Side-chain swaps in a nanobody against a DjlA domain protein

The target is a co-chaperone DjlA N-terminal domain-containing protein from Myxococcia.

Target sequence: MINIRRATIFRLRDRLKETGARPSIVVASGDSVLARAGILPPEEAAAVQSIEPVLEMMFLMMAADGTLSEEERVVIRGAVRELTEGFVRSATINAMLTGYEEHLARDGQEARLDSIVATLGDDAPGAESAFILAAAVAFADEKIEDAENELLDTFAEKAGISEERANQLLDELEQDWKTES

Starting nanobody, numbered sequentially rather than by an antibody scheme: QVQLQESGGGLVQAGGSLRLSCAASGHTILTRIMGWFRQAPGKEREFVGAITRYDGRTSYADSVKDRFTISRDNAKNTVYLEMNNLKPEDTAVYYCAAMNFLFDDWDDEDLYNYWGQGTQVTVSS

Computed backbone of the complex, before any changes:
Amino acid sequence: MINIRRATIFRLRDRLKETGARPSIVVASGDSVLARAGILPPEEAAAVQSIEPVLEMMFLMMAADGTLSEEERVVIRGAVRELTEGFVRSATINAMLTGYEEHLARDGQEARLDSIVATLGDDAPGAESAFILAAAVAFADEKIEDAENELLDTFAEKAGISEERANQLLDELEQDWKTES
Amino acid sequence: QVQLQESGGGLVQAGGSLRLSCAASGHTILTRIMGWFRQAPGKEREFVGAITRYDGRTSYADSVKDRFTISRDNAKNTVYLEMNNLKPEDTAVYYCAAMNFLFDDWDDEDLYNYWGQGTQVTVSS
Repeated sequence: MINIRRATIFRLRDRLKETGARPSIVVASGDSVLARAGILPPEEAAAVQSIEPVLEMMFLMMAADGTLSEEERVVIRGAVRELTEGFVRSATINAMLTGYEEHLARDGQEARLDSIVATLGDDAPGAESAFILAAAVAFADEKIEDAENELLDTFAEKAGISEERANQLLDELEQDWKTES
Repeated sequence: QVQLQESGGGLVQAGGSLRLSCAASGHTILTRIMGWFRQAPGKEREFVGAITRYDGRTSYADSVKDRFTISRDNAKNTVYLEMNNLKPEDTAVYYCAAMNFLFDDWDDEDLYNYWGQGTQVTVSS
């Protein structure tokens, strides 16, 4: 049973607000995971842009073997709705997750990880948010330890998160777990 | 993916010293705790001690406290168990283990995700 602590979610939400606005471009590409979601209201589009690379990273952590269970989809939808204060509809989240499954099957995990890192660019708060959320998934999920360890380590290396900084972030995550018990 | 390799075991006289090593390989970013366990013939496996990967905090079983020291070399991704004033009752197979995340129960073997194959330590009278 996957349980991400609310203190962790609130900390991630604060970090995402520090990211600053990426250009809010309505996604029109046929390769976009949002192709099935149609035209998004401006507030939803902005929320999607802020969460998208973090959400794909969360997806990769949960779907290491290729697909998501409905239980896992419920966890992701709950986390995204909390992170975006409800501005991203469940239908939009489902369309994104389906797109991530298709892209993973097409491109493989390393290519999707490279895409996430490229989208984040020099956005250190965004990269740290992706790292923390991915680690929170690993912390809550007792089943996929080797694959999660490899994926998270590779992400940190590609995103330029030092070992020292990664350990600080993991310390924060573990403290959040203790304070809600 | 994470693999642990113990070395340094052998035969030693009582009162002597021995240093075990555990080299970790693979992706270890989540492996926050490295521990040592041992199993004597006919007995249950028991906790010896553990160290946190990043900041070097340690915990030891009472039976080895003040005689055993755990240290680590971050550059080599290696943990050491220095055993001093060895006694015949320290004879056992010694296992290195690693725990993902920093749970509080360092002596609970069920929390350790990765295990080495063990190295024999024999202490003669």

All structures and binding outcomes here come from prediction, and none from measurement.

Step 1. The binder takes serine in place of His27 and methionine in place of Leu30, both in CDR1. His27 hydrogen-bonds to the target's Asn149 and Asp153, while Leu30 rests against target Asn149, Leu152 and Leu170. The predicted outcome for engagement of the target is a loss, so the starting design remains the running best. No reliable pose emerges, and either swap could be responsible.

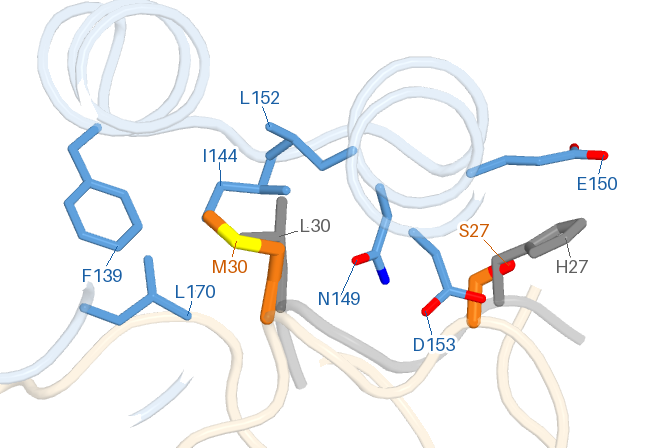
Serine at binder position 27 and methionine at 30, with old side chains gray, new ones orange and target residues, including Asp153 and Leu170, blue. Throughout, dashed lines are the polar contacts of just the one model drawn; the discussion ignores those that don't recur across predictions.

Step 2. The swaps are asparagine in place of Arg32, tryptophan in place of Arg53 and serine in place of Asp104. Arg32 forms salt bridges with target Asp171 and Glu174, Asp104 pairs with target Lys178, and Arg53 has no steady partner. The variant's modelled grip loosens greatly, and it is dropped. Its placement is uncertain, but removing salt bridges is a plausible cause.

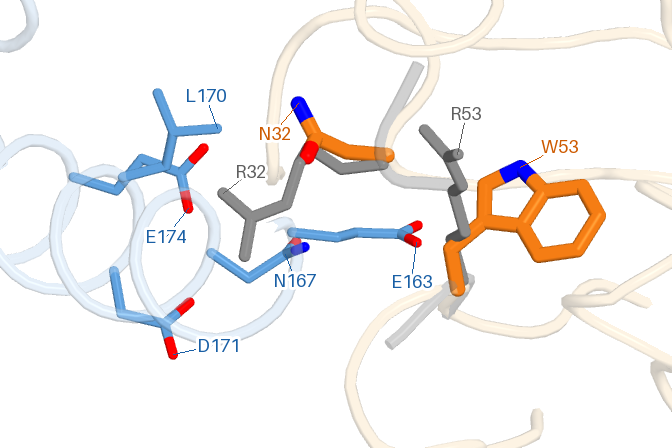
Asparagine at binder position 32 and tryptophan at 53, overlaid on the earlier pose near target Glu163, Asp171 and Glu174.

Step 3. Tyrosine goes in place of Arg53, which lacks a steady contact, and aspartate in place of Tyr114, which hydrogen-bonds to target Asp146. After these swaps, predicted affinity is lower, and neither is kept. Tyr53 finds no partner, while Asp114 sits close to target Asp146, probably trading a hydrogen bond for repulsion.

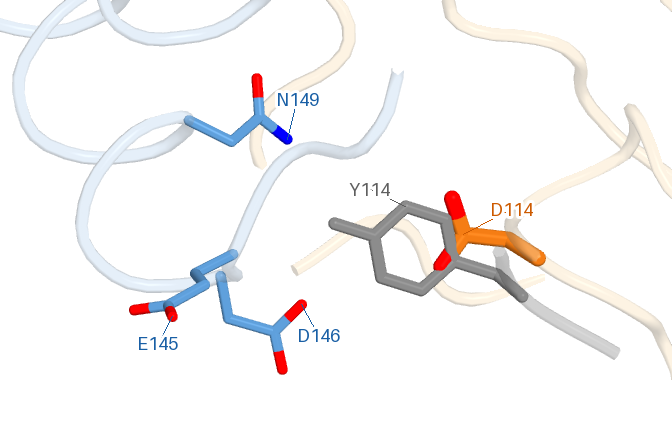
Aspartate at binder position 114, with target Glu145, Asp146 and Asn149.

Step 4. The binder takes arginine in place of His27, the partner of target Asp153, and leucine in place of Tyr54, which lies against target Glu164 and Asn167. Compared with the running best, the computed binding outcome is a large loss, and both are discarded. There is no dependable pose to explain why.

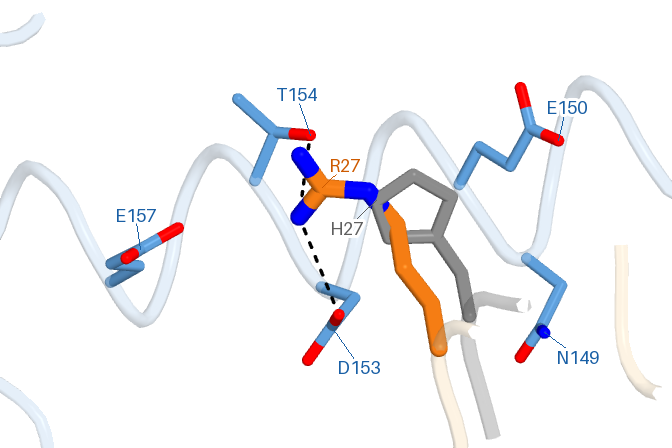
Arginine at binder position 27, with target Asn149, Glu150 and Asp153.

Step 5. The swaps are tyrosine in place of Ile29, glutamine in place of Arg32 and histidine in place of Asn113. Ile29 nestles among target Phe131, Asp153 and Ala166, Arg32 holds its salt bridges, and Asn113 has no lasting contact. The predicted outcome for engagement is a large loss, leaving the running best unchanged. The variant cannot be placed reliably; tyrosine may crowd its site, and glutamine lacks arginine's charge.

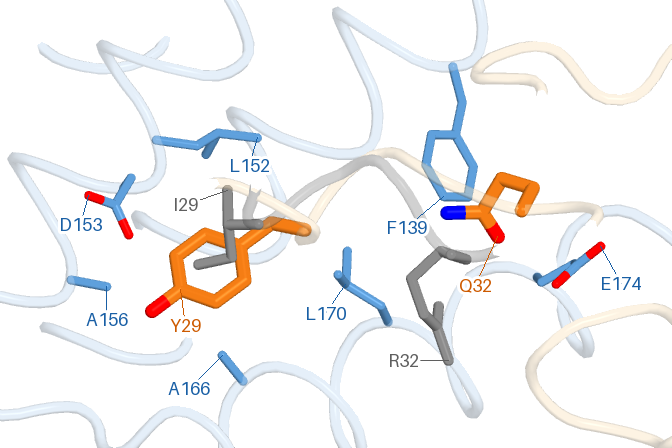
Tyrosine at binder position 29 and glutamine at 32, with target Asp153, Ala166 and Glu174.

Step 6. Lysine goes in place of His27, leucine in place of Arg32 and tryptophan in place of Phe101. His27 and Arg32 bond to target carboxylates, and Phe101 touches target Ala138, Phe139 and Glu174. The modelled grip loosens sharply, and the variant is set aside. No trustworthy pose results, although the missing arginine is again a suspect.

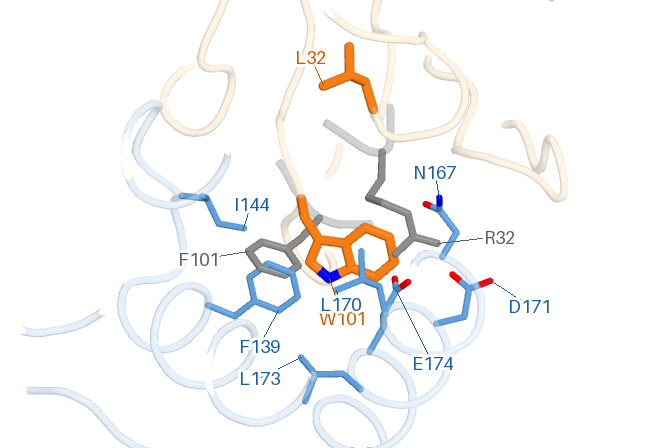
Leucine at binder position 32 and tryptophan at 101, with target Phe139, Asp171 and Glu174.

Step 7. The binder takes lysine in place of Thr52 in CDR2, with leucine in place of Phe101 and phenylalanine in place of Leu102 in CDR3. Thr52 has no steady partner, Phe101 lies against target Phe139, and the Leu102 backbone bonds to target Glu174. After these swaps, predicted affinity is higher, and this becomes the running best. Lys52 forms salt bridges with target Asp171 and Glu174, Leu101 meets target Phe139 and Ile144, and Phe102 settles against target Phe139, Glu174 and Trp177. Both charge pairing and aromatic packing plausibly help, but their shares cannot be separated.

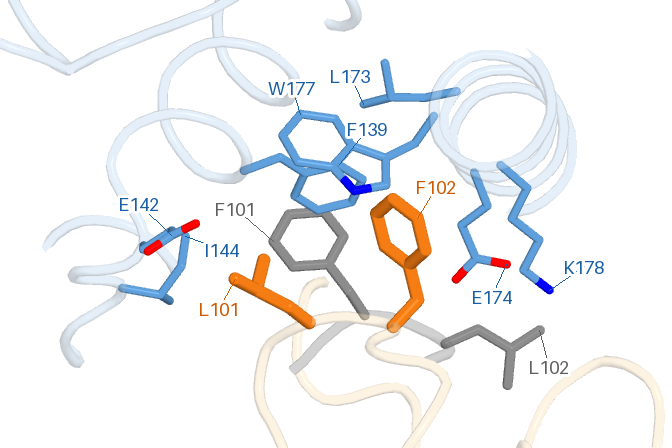
Leucine at binder position 101 and phenylalanine at 102, with target Phe139, Ile144 and Trp177.

Step 8. The swaps are isoleucine in place of Thr31, which hydrogen-bonds to target Asn149, and glycine in place of Phe103, which only grazes target Glu142. Against the running best, the computed binding outcome is a gain, and both carry forward. Ile31 merely brushes target Asn167, but the Gly103 backbone bonds to target Glu174. CDR1 gives up backbone bonds to target Asn149 while gaining contacts with target Phe139, Glu163 and Ala166. Glycine's flexibility may let CDR3 fit better, though the CDR1 adjustment could matter too.

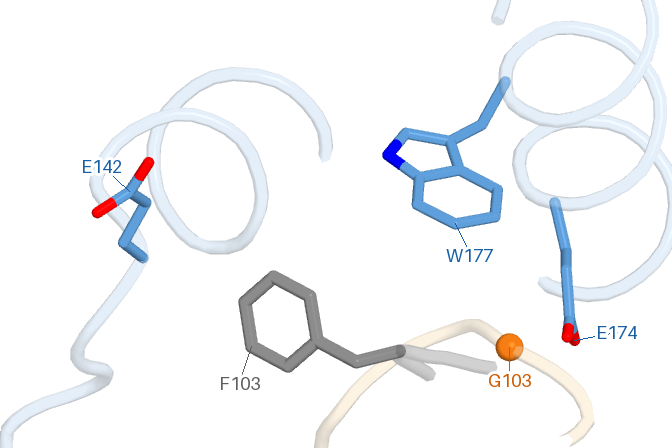
Glycine at binder position 103, with target Glu142, Glu174 and Trp177.

Step 9. Methionine goes in place of Tyr54, glycine in place of Asn100 and histidine in place of Phe102. Tyr54 touches target Glu163 and Asn167, Asn100 touches target Ile144, and Phe102 lies among target Phe139, Leu173, Glu174 and Trp177. The predicted outcome for engagement is a loss, so none is kept. The pose shifts: Met54 meets target Asn167 and Asp171, Gly100 makes only glancing contact, and His102 has no steady partner. A smaller, more polar ring probably suits that largely hydrophobic patch poorly.

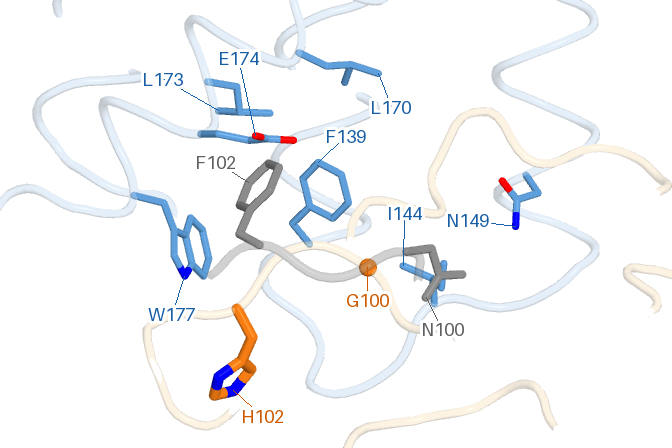
Glycine at binder position 100 and histidine at 102, with target Phe139, Ile144 and Trp177.

Step 10. The binder takes tryptophan in place of each of His27, Arg32 and Arg57. His27 bonds to target Asp153, Arg32 pairs with target Asp171 and Glu174, and Arg57 sits near the like-charged target Lys178. The modelled grip loosens greatly, and the running best stands. With no reliable pose, lost polar bonds and excess bulk are only possible explanations.

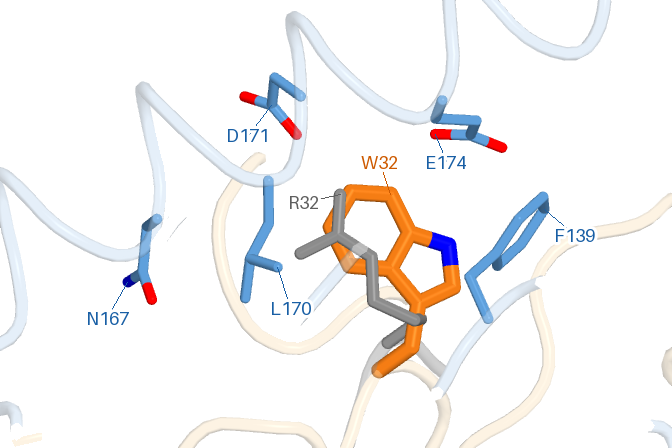
Tryptophan at binder position 32, with target Leu170, Asp171 and Glu174.

Step 11. The swaps are tyrosine in place of Gly103, whose backbone bonds to target Glu174, and glutamine in place of Asp104, which lies near that glutamate and pairs with target Lys178. Afterwards, predicted affinity is far lower, and both are dropped. Tyr103 bonds to target Glu142, but Gln104 scarcely reaches the lysine, and binder Arg32 loses its bridge to target Glu174. Disrupting this charged network probably outweighs the new bonds.

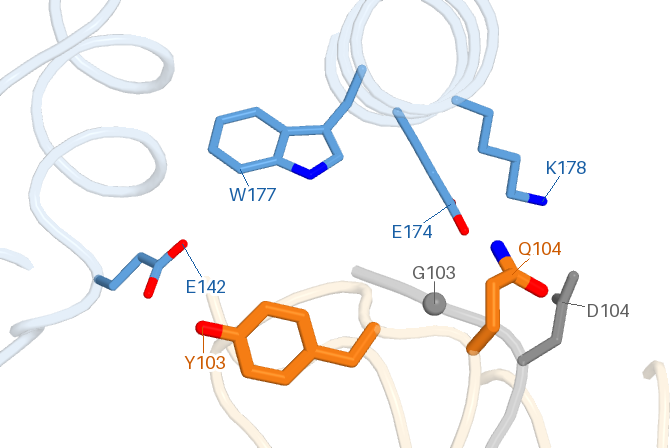
Tyrosine at binder position 103 and glutamine at 104, with target Glu142, Glu174 and Lys178.

Step 12. Aspartate goes in place of Asn100, beside target Ile144, and methionine in place of Phe102, on the patch around target Trp177. Relative to the running best, the computed binding outcome is a large loss, and neither is retained. Both new residues keep the old partners, although binder Thr28 and Gly103 lose hydrogen bonds. The contacts explain little of so large a drop; the missing ring or added negative charge near an acidic target may contribute.

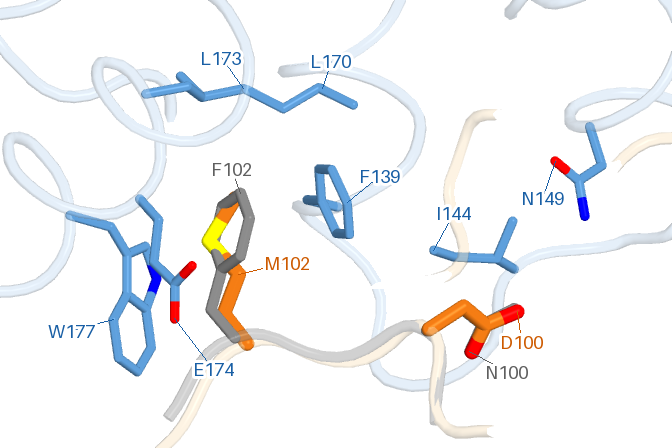
Aspartate at binder position 100 and methionine at 102, with target Phe139, Ile144 and Trp177.

Step 13. The binder takes serine in place of Tyr54, which rests against target Glu163 and Asn167, and serine in place of Asn113, which has no steady contact. The predicted outcome for engagement is an improvement, giving a new running best. Ser54 still touches target Asn167 and adds a hydrogen bond to target Asp171, while Ser113 remains unengaged. The small hydroxyl side chain at 54 is therefore the likelier contributor, though it is not tested alone.

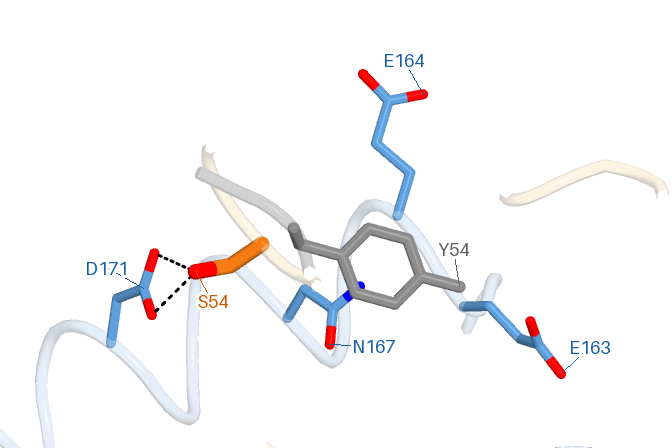
Serine at binder position 54, with target Glu163, Asn167 and Asp171.

Step 14. The swaps are threonine in place of Asn100, which touches target Ile144, and isoleucine in place of Leu101, which now touches target Glu142. The modelled grip loosens, and the variant is discarded. Both partners are retained, so the contacts offer no clear explanation. Branching close to the backbone might strain the loop.

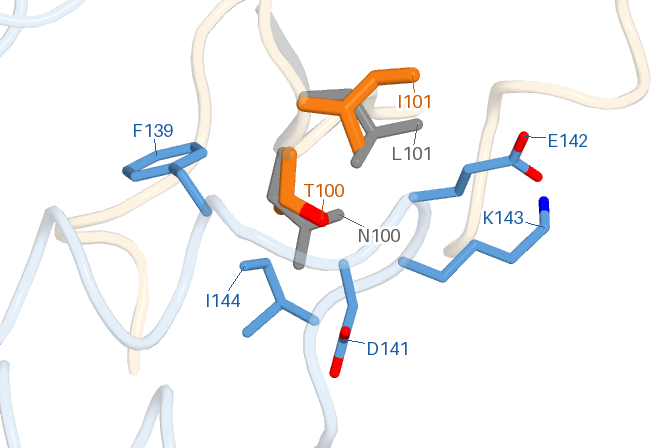
Threonine at binder position 100 and isoleucine at 101, with target Glu142 and Ile144.

Step 15. Asparagine goes in place of both Lys52 and Phe102. Lys52 pairs with target Glu174 near target Lys178, and Phe102 covers the hydrophobic patch. After these swaps, predicted affinity is far lower, and the running best stands. Asn52 has no steady contact, and Asn102 bonds to target Glu174 but leaves target Phe139, Leu173 and Trp177. A hydrogen bond seems poor compensation for both a salt bridge and aromatic packing.

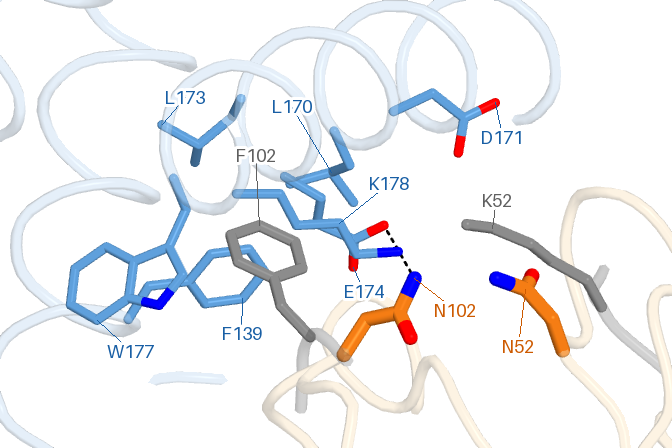
Asparagine at binder positions 52 and 102, with target Phe139, Glu174 and Trp177.

Step 16. The binder takes valine in place of Ile29, which contacts target Phe131, Asp153, Glu163 and Ala166, and threonine in place of Ser54, which bonds to target Asp171. Against the running best, the computed binding outcome is a loss, and neither is kept. Thr54 preserves the bond, whereas Val29 no longer reaches target Glu163 or Ala166. The shorter side chain probably underfills its site.

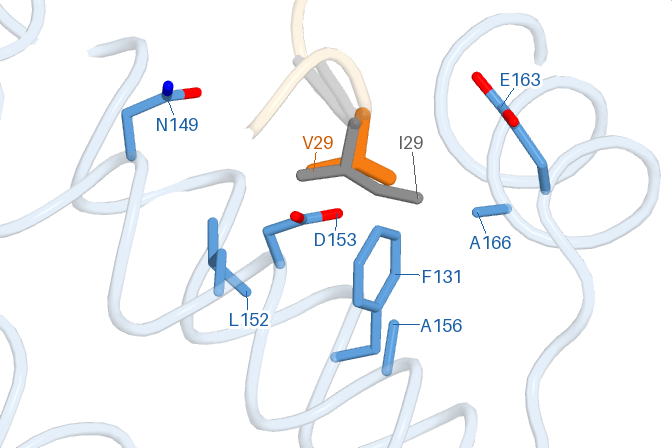
Valine at binder position 29, with target Phe131, Asp153, Glu163 and Ala166.

Step 17. The swaps are glutamate in place of Ser54, serine in place of Asn100 and valine in place of Phe102, whose partners include target Asp171, Ile144 and Trp177, respectively. The predicted outcome for engagement is a large loss, and all are dropped. Ser100 keeps its partner, but Glu54 brings like charge to target Asp171, and Val102 touches only target Glu174. Repulsion and lost hydrophobic packing likely add together.

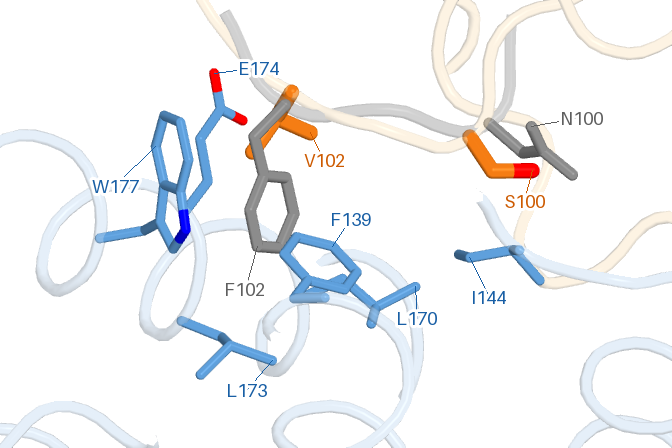
Serine at binder position 100 and valine at 102, with target Ile144, Glu174 and Trp177.

The best design overall comes from step 13 and is predicted to bind far better than the start, with a confidently modelled interface. It carries Ile31, Lys52, Ser54, Leu101, Phe102, Gly103 and Ser113, accumulated in steps 7, 8 and 13.

Final sequence: QVQLQESGGGLVQAGGSLRLSCAASGHTILIRIMGWFRQAPGKEREFVGAIKRSDGRTSYADSVKDRFTISRDNAKNTVYLEMNNLKPEDTAVYYCAAMNLFGDDWDDEDLYSYWGQGTQVTVSS

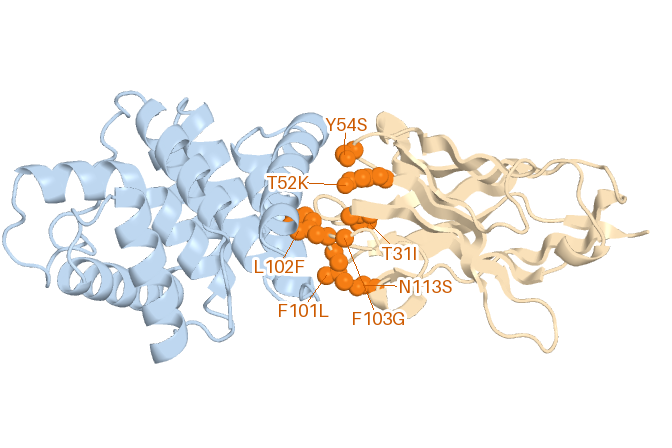
The whole final complex, with the target pale blue, the binder pale orange and side chains that differ from the start as orange spheres.

Because every step combines swaps, preferences at single positions remain inferences. The predictions favor positive charge at binder positions 32 and 52, facing the target's acidic Asp171 and Glu174, and phenylalanine at 102, against target Phe139, Leu173 and Trp177. In CDR1, they favor His27 for hydrogen bonding to target Asp153, with aliphatic Ile29 and Leu30 covering the surface around target Phe131, Leu152 and Leu170.

Around this core, the favored binder has a small hydrogen-bonding serine at 54, a flexible glycine at 103, aspartate at 104 for target Lys178 and tyrosine at 114 for target Asp146. It also keeps Asn100 and Leu101, for less clear reasons. The predictions disfavor designs that put acids at 54 or 114 beside target carboxylates, replace His27 or Arg32, shrink or enlarge Ile29, restore bulk at 103, or exchange Phe102 for a polar or non-aromatic side chain.